# Side-chain replacements in a nanobody against an alphaproteobacterial toxin

The target is a toxin from Alphaproteobacteria: MPPRKGYTLRPAARRDMENIWLYSFETWSLQKADDYLRQLQNAFSALANGTKMGRDLRAVRSGYFSSTCNSHCIFYRKTAAGIVIVRILHQRMDPTRHL

The starting binder is a nanobody (VHH): EVQLVESGGGVVQPGGSLRLSCAASGFTISDDSMYWYRQAAGIERELIARISTDGTTRYVDSVKGRFTISRDNSENTMYLQMNSLRAEDTGLYYCAKFDFTNNLIIKRIWGQGTLVTVSS

A model of the two together, with the target as the first chain:
Amino acid sequence: MPPRKGYTLRPAARRDMENIWLYSFETWSLQKADDYLRQLQNAFSALANGTKMGRDLRAVRSGYFSSTCNSHCIFYRKTAAGIVIVRILHQRMDPTRHL
Amino acid sequence: EVQLVESGGGVVQPGGSLRLSCAASGFTISDDSMYWYRQAAGIERELIARISTDGTTRYVDSVKGRFTISRDNSENTMYLQMNSLRAEDTGLYYCAKFDFTNNLIIKRIWGQGTLVTVSS
């Protein structure tokens, strides 16, 4: 019995995670960088199980949703098994250029 | 299962060169970004180099121009060529990758490390 919906990351989102980690490590510390990745992962889980609600981006791209986590926006699509994380972009970036 | 094994460490004089190897098993090395870290005694591990899945490389300023990260996909092995070695390069060198298979917690997979000692 699968009591929880999950998430997956597309290859671009996985690369986004690693680049965010690298920037955080270079700017602050190993511990801070790891903590930030954990915060993102927790947000993915909350979006997947419905405890956190994203915004429908129908006006930008049909079928896409977004949710803010600290300085980044999580872009995802819903699936039968949960969600798929498409991109994770800094909040100052224009999503129409990167989706 | 997934393992990383470093080799190639040793004792070298300042200005010398060493090549470190990171042999991967349990996954295809070109499918993931791969990282080199080092740790001097009493200090937190520091990232020194990254090679992405597309072959793009990144170095921290302290090693840029002296160290070169590369990989040989046919041998499933990553390398770190270290030239113009300095005393401050002394430390335990680790290869690493992220493990995204655990959707609950992101973890790193580390090798056991290989010791590099730069001394006159």

Both chains are numbered sequentially, without an antibody numbering scheme. All structures here are computed, so every effect on binding is a prediction.

The site is mainly helical, with an adjoining strand carrying target Y7 and L9. It mixes hydrophobic residues (M17, W21, L22, F25, L37) with polar and charged ones (R14, R15, E18, N19, E26, D34, Q41). The starting nanobody meets it through S33 and Y35 in CDR1, R50 and R58 in CDR2, several framework residues, and CDR3 between F98 and R108. Each design is compared with the template, meaning the best design so far.

## 1. F100R/I106N

F100R/I106N gives a large predicted loss. In the template, binder F100 rests against target R14, M17 and E18, and binder I106 against M17 and Q41. The variant cannot be placed reliably. Making both side chains polar plausibly removes hydrophobic cover from M17, and neither is kept.

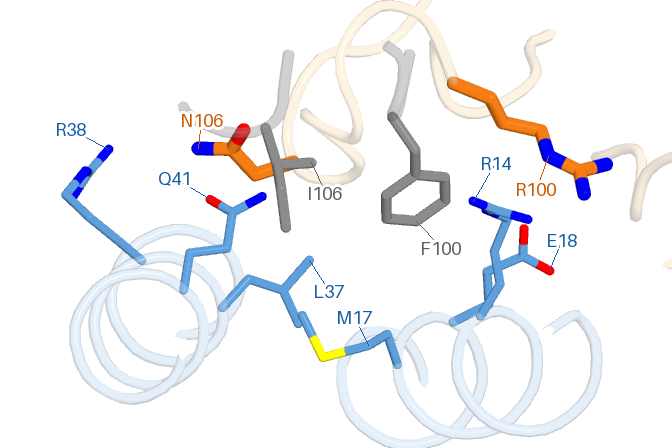
F100R/I106N near target R14, M17, E18 and Q41, with old side chains gray, new ones orange and target residues blue. Only one of the repeated predictions is pictured each time, with dashes for its possible hydrogen bonds; the discussion ignores those that don't recur across predictions.

## 2. S33Y/N102D

S33Y/N102D comes out ahead in the prediction and becomes the template. Binder position 33 trades a hydrogen bond to target E18 for ring packing against R15 and E18. Binder N102 only grazes target Q41, and D102 has no steady partner. The tyrosine's larger surface is the likelier cause, although the pair is not separated.

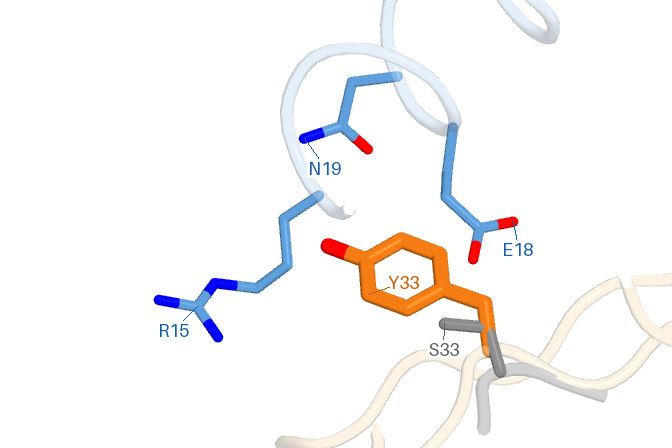
S33Y beside target R15, E18 and N19.

## 3. F98R/N103L

With F98R/N103L, the modelled interaction gets much weaker, and the template stands. Binder F98 lies against target E18, W21 and L37, while binder N103 contacts target Y7. No dependable pose emerges for the variant. Arginine's broad, charged tip may fit poorly beside W21 and L37, but this remains an inference.

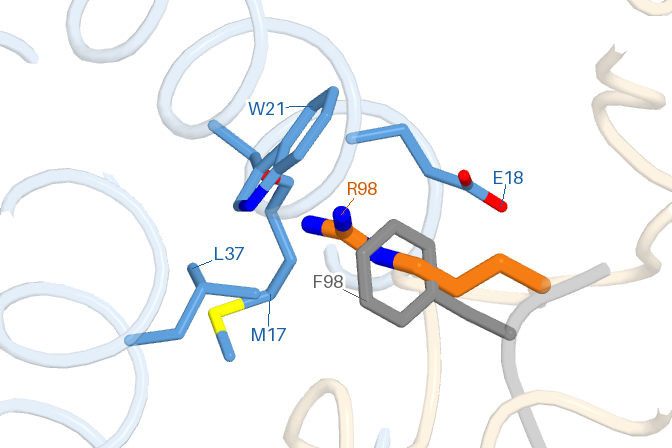
F98R laid onto the earlier pose, with target M17, E18, W21 and L37.

## 4. R50K/R108H

R50K/R108H sharply decreases predicted affinity and is set aside. Binder R50 hydrogen-bonds to target N19 and the E18 backbone and touches L22, whereas K50 holds no steady contact. Binder H108 meets target W21 but lacks the salt bridge from R108 to target D34. Histidine is shorter and mostly uncharged, which may explain the loss, though either replacement could contribute.

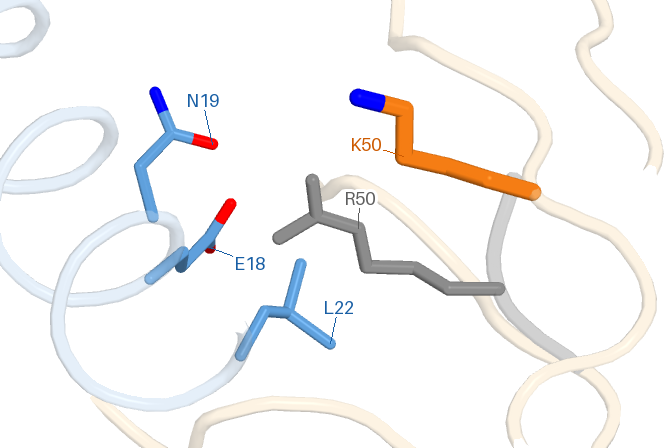
R50K with target E18, N19 and L22.

## 5. R58M/I105F

R58M/I105F yields a predicted gain, and both replacements carry forward. Binder M58 keeps the contact with target L22 but gives up a salt bridge to E26, suggesting that a flexible nonpolar chain suffices here. Binder position 105, previously peripheral, gains a hydrogen bond to target Q41. That bond uses the backbone, so it says little about the phenyl ring.

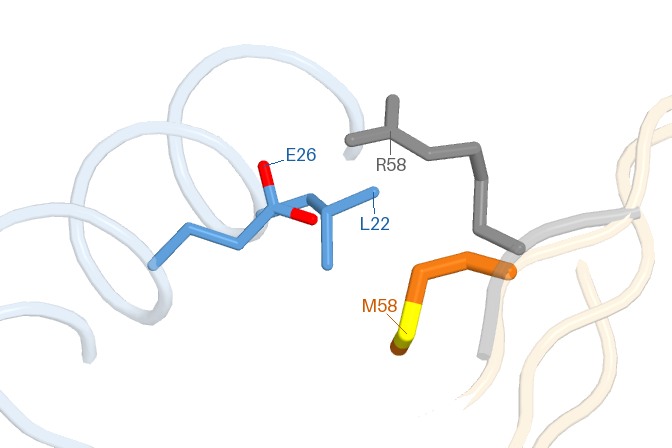
R58M next to target L22 and E26.

## 6. R50S/L104T

With R50S/L104T, predicted affinity increases, giving a new template. Binder S50 loses arginine's hydrogen bonds and only brushes target L22. However, binder Y33 and Y35 now settle against L22, while M58 shifts from it to target F25. A small residue at 50 may make room for the tyrosines. Binder position 104 remains marginal.

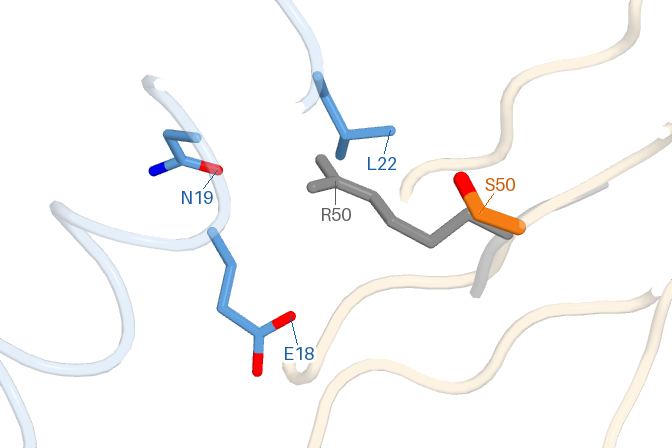
R50S alongside target E18, N19 and L22.

## 7. T53R/M58L

T53R/M58L falls far behind in the prediction and is dropped. Where binder T53 scarcely reaches target R15, R53 lies against it, bringing two positive charges together. Binder L58 retains methionine's contact with target E26 but loses F25. Repulsion and poorer packing are both plausible causes.

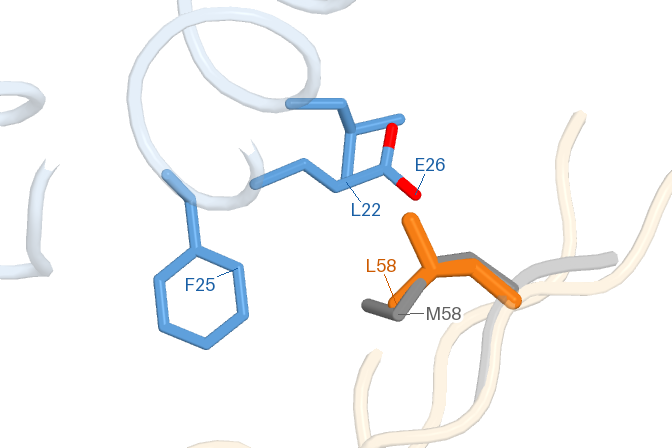
M58L near target L22, F25 and E26.

## 8. Y35T/R108N

Y35T/R108N produces a large predicted loss, leaving the template unchanged. Binder Y35 hydrogen-bonds to target E18 and lies against W21 and L22, while binder R108 pairs with target D34. The shorter replacements probably cannot span these distances, but the variant's pose is too uncertain to confirm this.

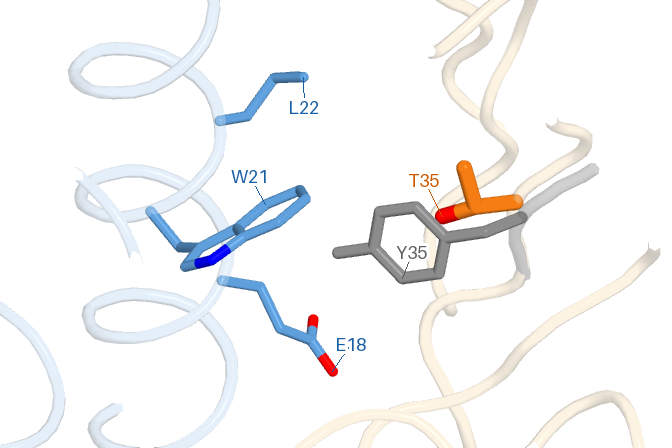
Y35T with target E18, W21 and L22.

## 9. F98E/F100Y

F98E/F100Y makes the modelled interaction much weaker and is not retained. The template's two phenylalanines together cover target L9, R14, M17, E18, W21 and L37. The variant has no reliable placement. Glutamate would bring negative charge near target E18, and the tyrosine hydroxyl might be buried without a partner.

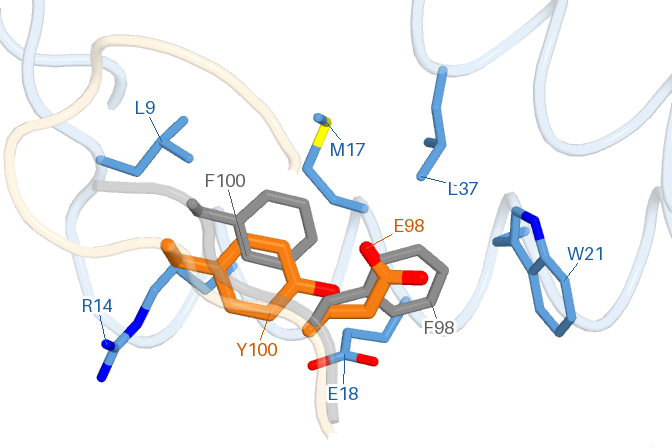
F98E/F100Y laid onto the earlier pose, with target L9, R14, M17, E18, W21 and L37.

## 10. T104G/F105I

After T104G/F105I, predicted affinity is about the same, and the template stays. Both binder positions only skim target Q41 beforehand. G104 adds a backbone hydrogen bond to it, while I105 remains peripheral. These side chains appear to contribute little.

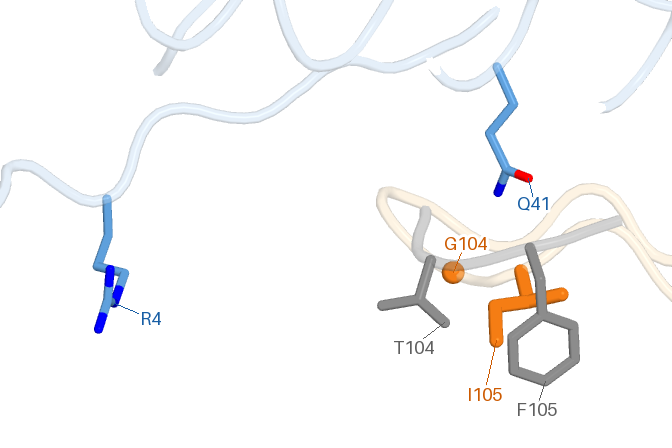
T104G/F105I beside target R4 and Q41.

## 11. Y33T/F105I

Y33T/F105I brings a steep predicted loss and is discarded. Binder Y33 spans target R15, E18, N19 and L22 and hydrogen-bonds to N19. T33 reaches only E18, bonding to it, while binder Y35 loses its own E18 bond and its L22 contact. Since F105I is tolerated in design 10, the missing tyrosine is the probable cause.

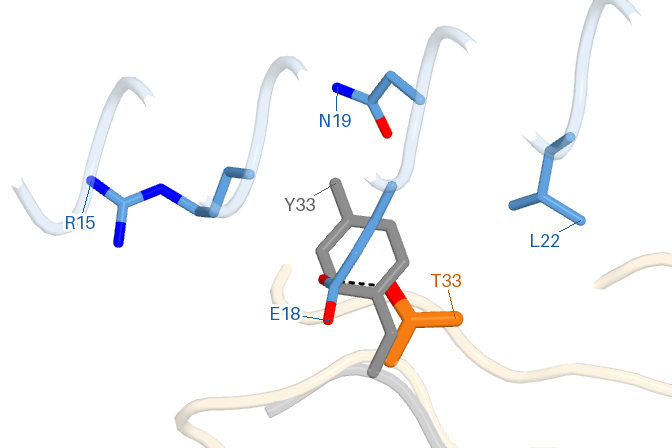
Y33T among target R15, E18, N19 and L22.

## 12. Y33N/M58Y

Y33N/M58Y comes out far behind in the prediction, so the template holds. Binder N33, like threonine, contacts only target E18. Binder Y58 keeps methionine's contacts with target F25 and E26 and adds L22. That added packing apparently cannot offset the smaller side chain at 33, although Y58 may carry its own cost.

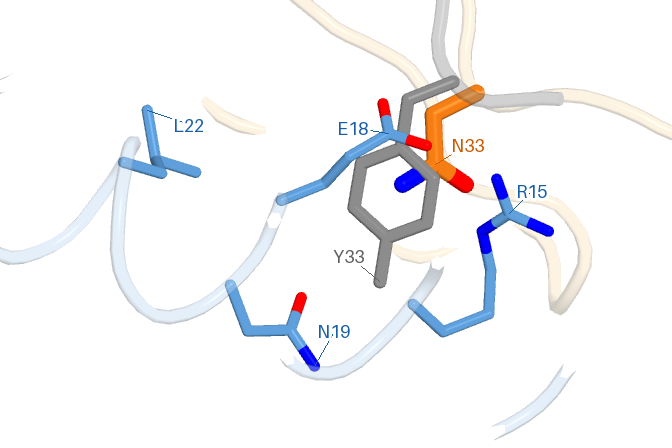
Y33N with target R15, E18, N19 and L22.

## 13. D102T/N103L

D102T/N103L leaves the prediction essentially level and is not adopted. Binder L103 rests on target Y7 as asparagine does. Binder T102 gains a backbone hydrogen bond to target Q41, while I106 loses its packing there. This tolerance suggests that F98R drives the loss in design 3, albeit on a different template.

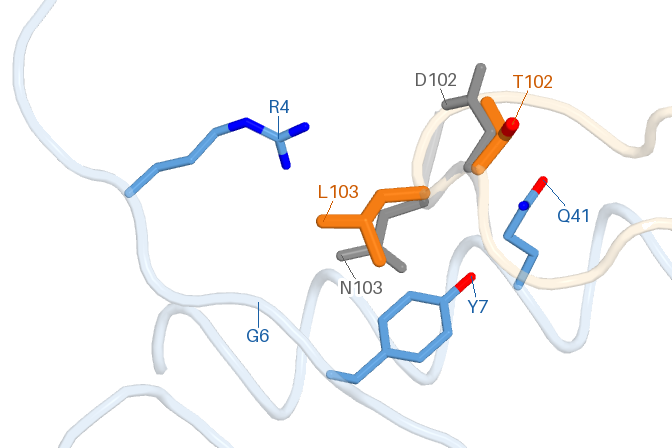
D102T/N103L near target R4, G6, Y7 and Q41.

## 14. Y33N/T104V

With Y33N/T104V, predicted affinity decreases greatly, and the template remains. Binder N33 is again confined to target E18. Binder Y35 loses its hydrogen bond, and F100 parts from target L9 and L37. Because V104 is as peripheral as threonine, the result again points to position 33.

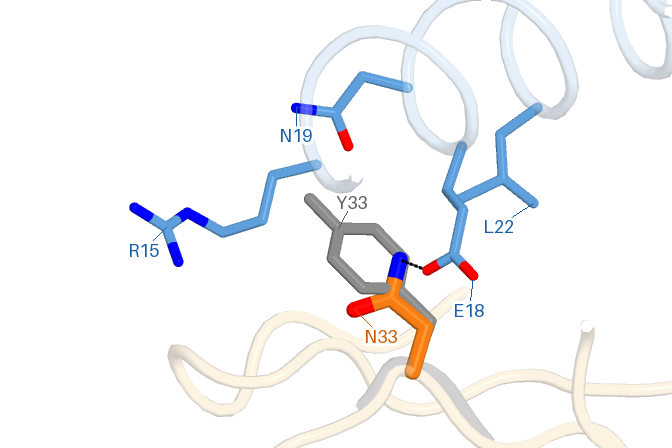
Y33N beside target R15, E18, N19 and L22.

## 15. F98K/T104Q

F98K/T104Q causes little predicted change and does not displace the template. Binder K98 preserves phenylalanine's packing against target E18, W21 and L37 and adds a salt bridge to E18, while Q104 stays marginal. Lysine's methylene chain seems to substitute for the ring. The contacts do not explain why the arginine design fares so differently.

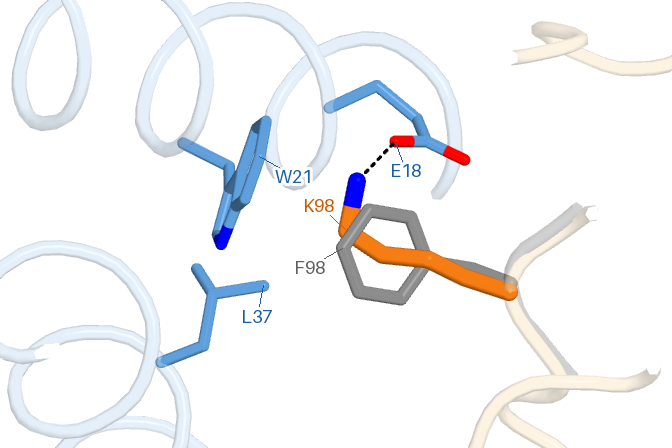
F98K with target E18, W21 and L37.

## 16. F100D/F105H

F100D/F105H greatly weakens the modelled interaction and is left behind. Binder D100 keeps only a glancing contact with target R14, abandoning phenylalanine's broad footprint. Binder H105 moves in against target R14 and M17 and bonds to E18, while I106 loses its backbone bond to Q41. The loop appears to rearrange, perhaps because aspartate suits neither the hydrophobic surface nor nearby E18.

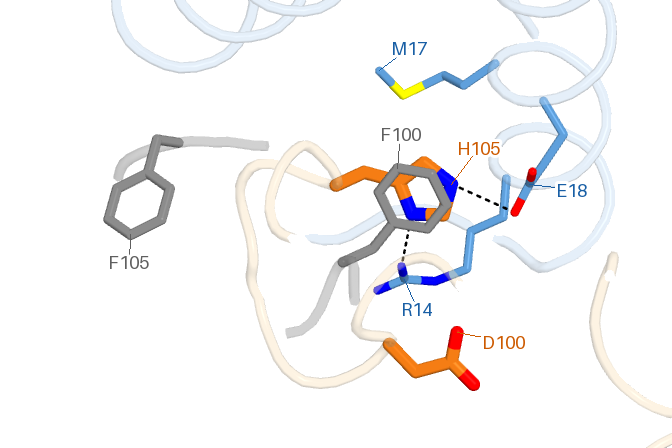
F100D/F105H with the old binder laid onto the new pose, near target R14, M17 and E18.

## 17. Y35I/T104V

For Y35I/T104V, the predicted loss is large, and the template is kept. No trustworthy pose is available. Isoleucine cannot reproduce the hydrogen bond from binder Y35 to target E18, and it has no ring to lay against W21 and L22. As binder position 104 tolerates several other residues, Y35I is the likelier cause.

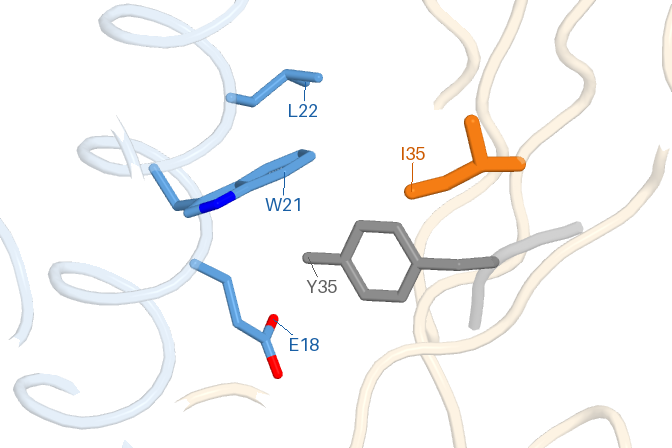
Y35I next to target E18, W21 and L22.

## 18. S50R/F105N

S50R/F105N comes out behind in the prediction and is not carried forward. Binder R50 recovers its bonds to target N19 and the E18 backbone and its contact with L22, but both CDR1 tyrosines lose L22. Binder N105 remains peripheral. This mirrors design 6 and supports the idea that arginine crowds out more useful packing, without isolating it.

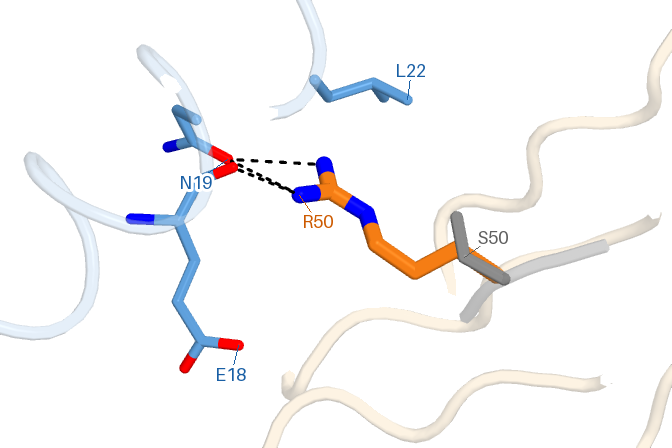
S50R near target E18, N19 and L22.

## What the target wants from a binder

The best design overall is design 6: EVQLVESGGGVVQPGGSLRLSCAASGFTISDDYMYWYRQAAGIERELIASISTDGTTMYVDSVKGRFTISRDNSENTMYLQMNSLRAEDTGLYYCAKFDFTDNTFIKRIWGQGTLVTVSS

It carries S33Y/R50S/R58M/N102D/L104T/I105F and comes out far ahead of the start in the prediction, with a confidently modelled interface.

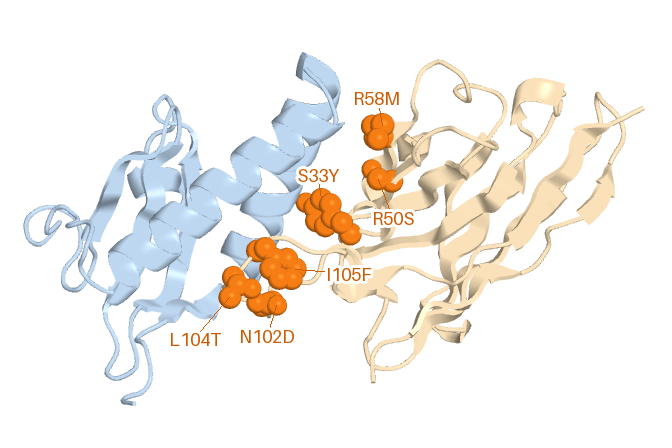
The final complex, with the target pale blue, the binder pale orange and side chains that differ from the start as orange spheres.

The predictions favor broad packing around target E18, supported by a few polar bonds. In CDR1, this means tyrosine at binder positions 33 and 35, where the rings share target L22 and the residues hydrogen-bond to N19 and E18, respectively. In CDR2, it means a small residue at 50 and methionine at 58, which joins framework L47 and V60 against target F25.

In CDR3, the predictions favor F100 against target L9, M17 and L37, and a residue at 98 that packs against W21 and L37, either phenylalanine or lysine. Binder I106 and the R108 salt bridge to target D34 also appear worth retaining, whereas positions 102 to 105 accept varied side chains.

The designs predicted to bind less well shrink either tyrosine, put charge at 100, place glutamate or arginine at 98, restore bulk at 50, or set an arginine at 53 beside target R15. Because every replacement is tested in a pair, these preferences are inferences, best supported where the pattern recurs, as at positions 33, 35 and 100.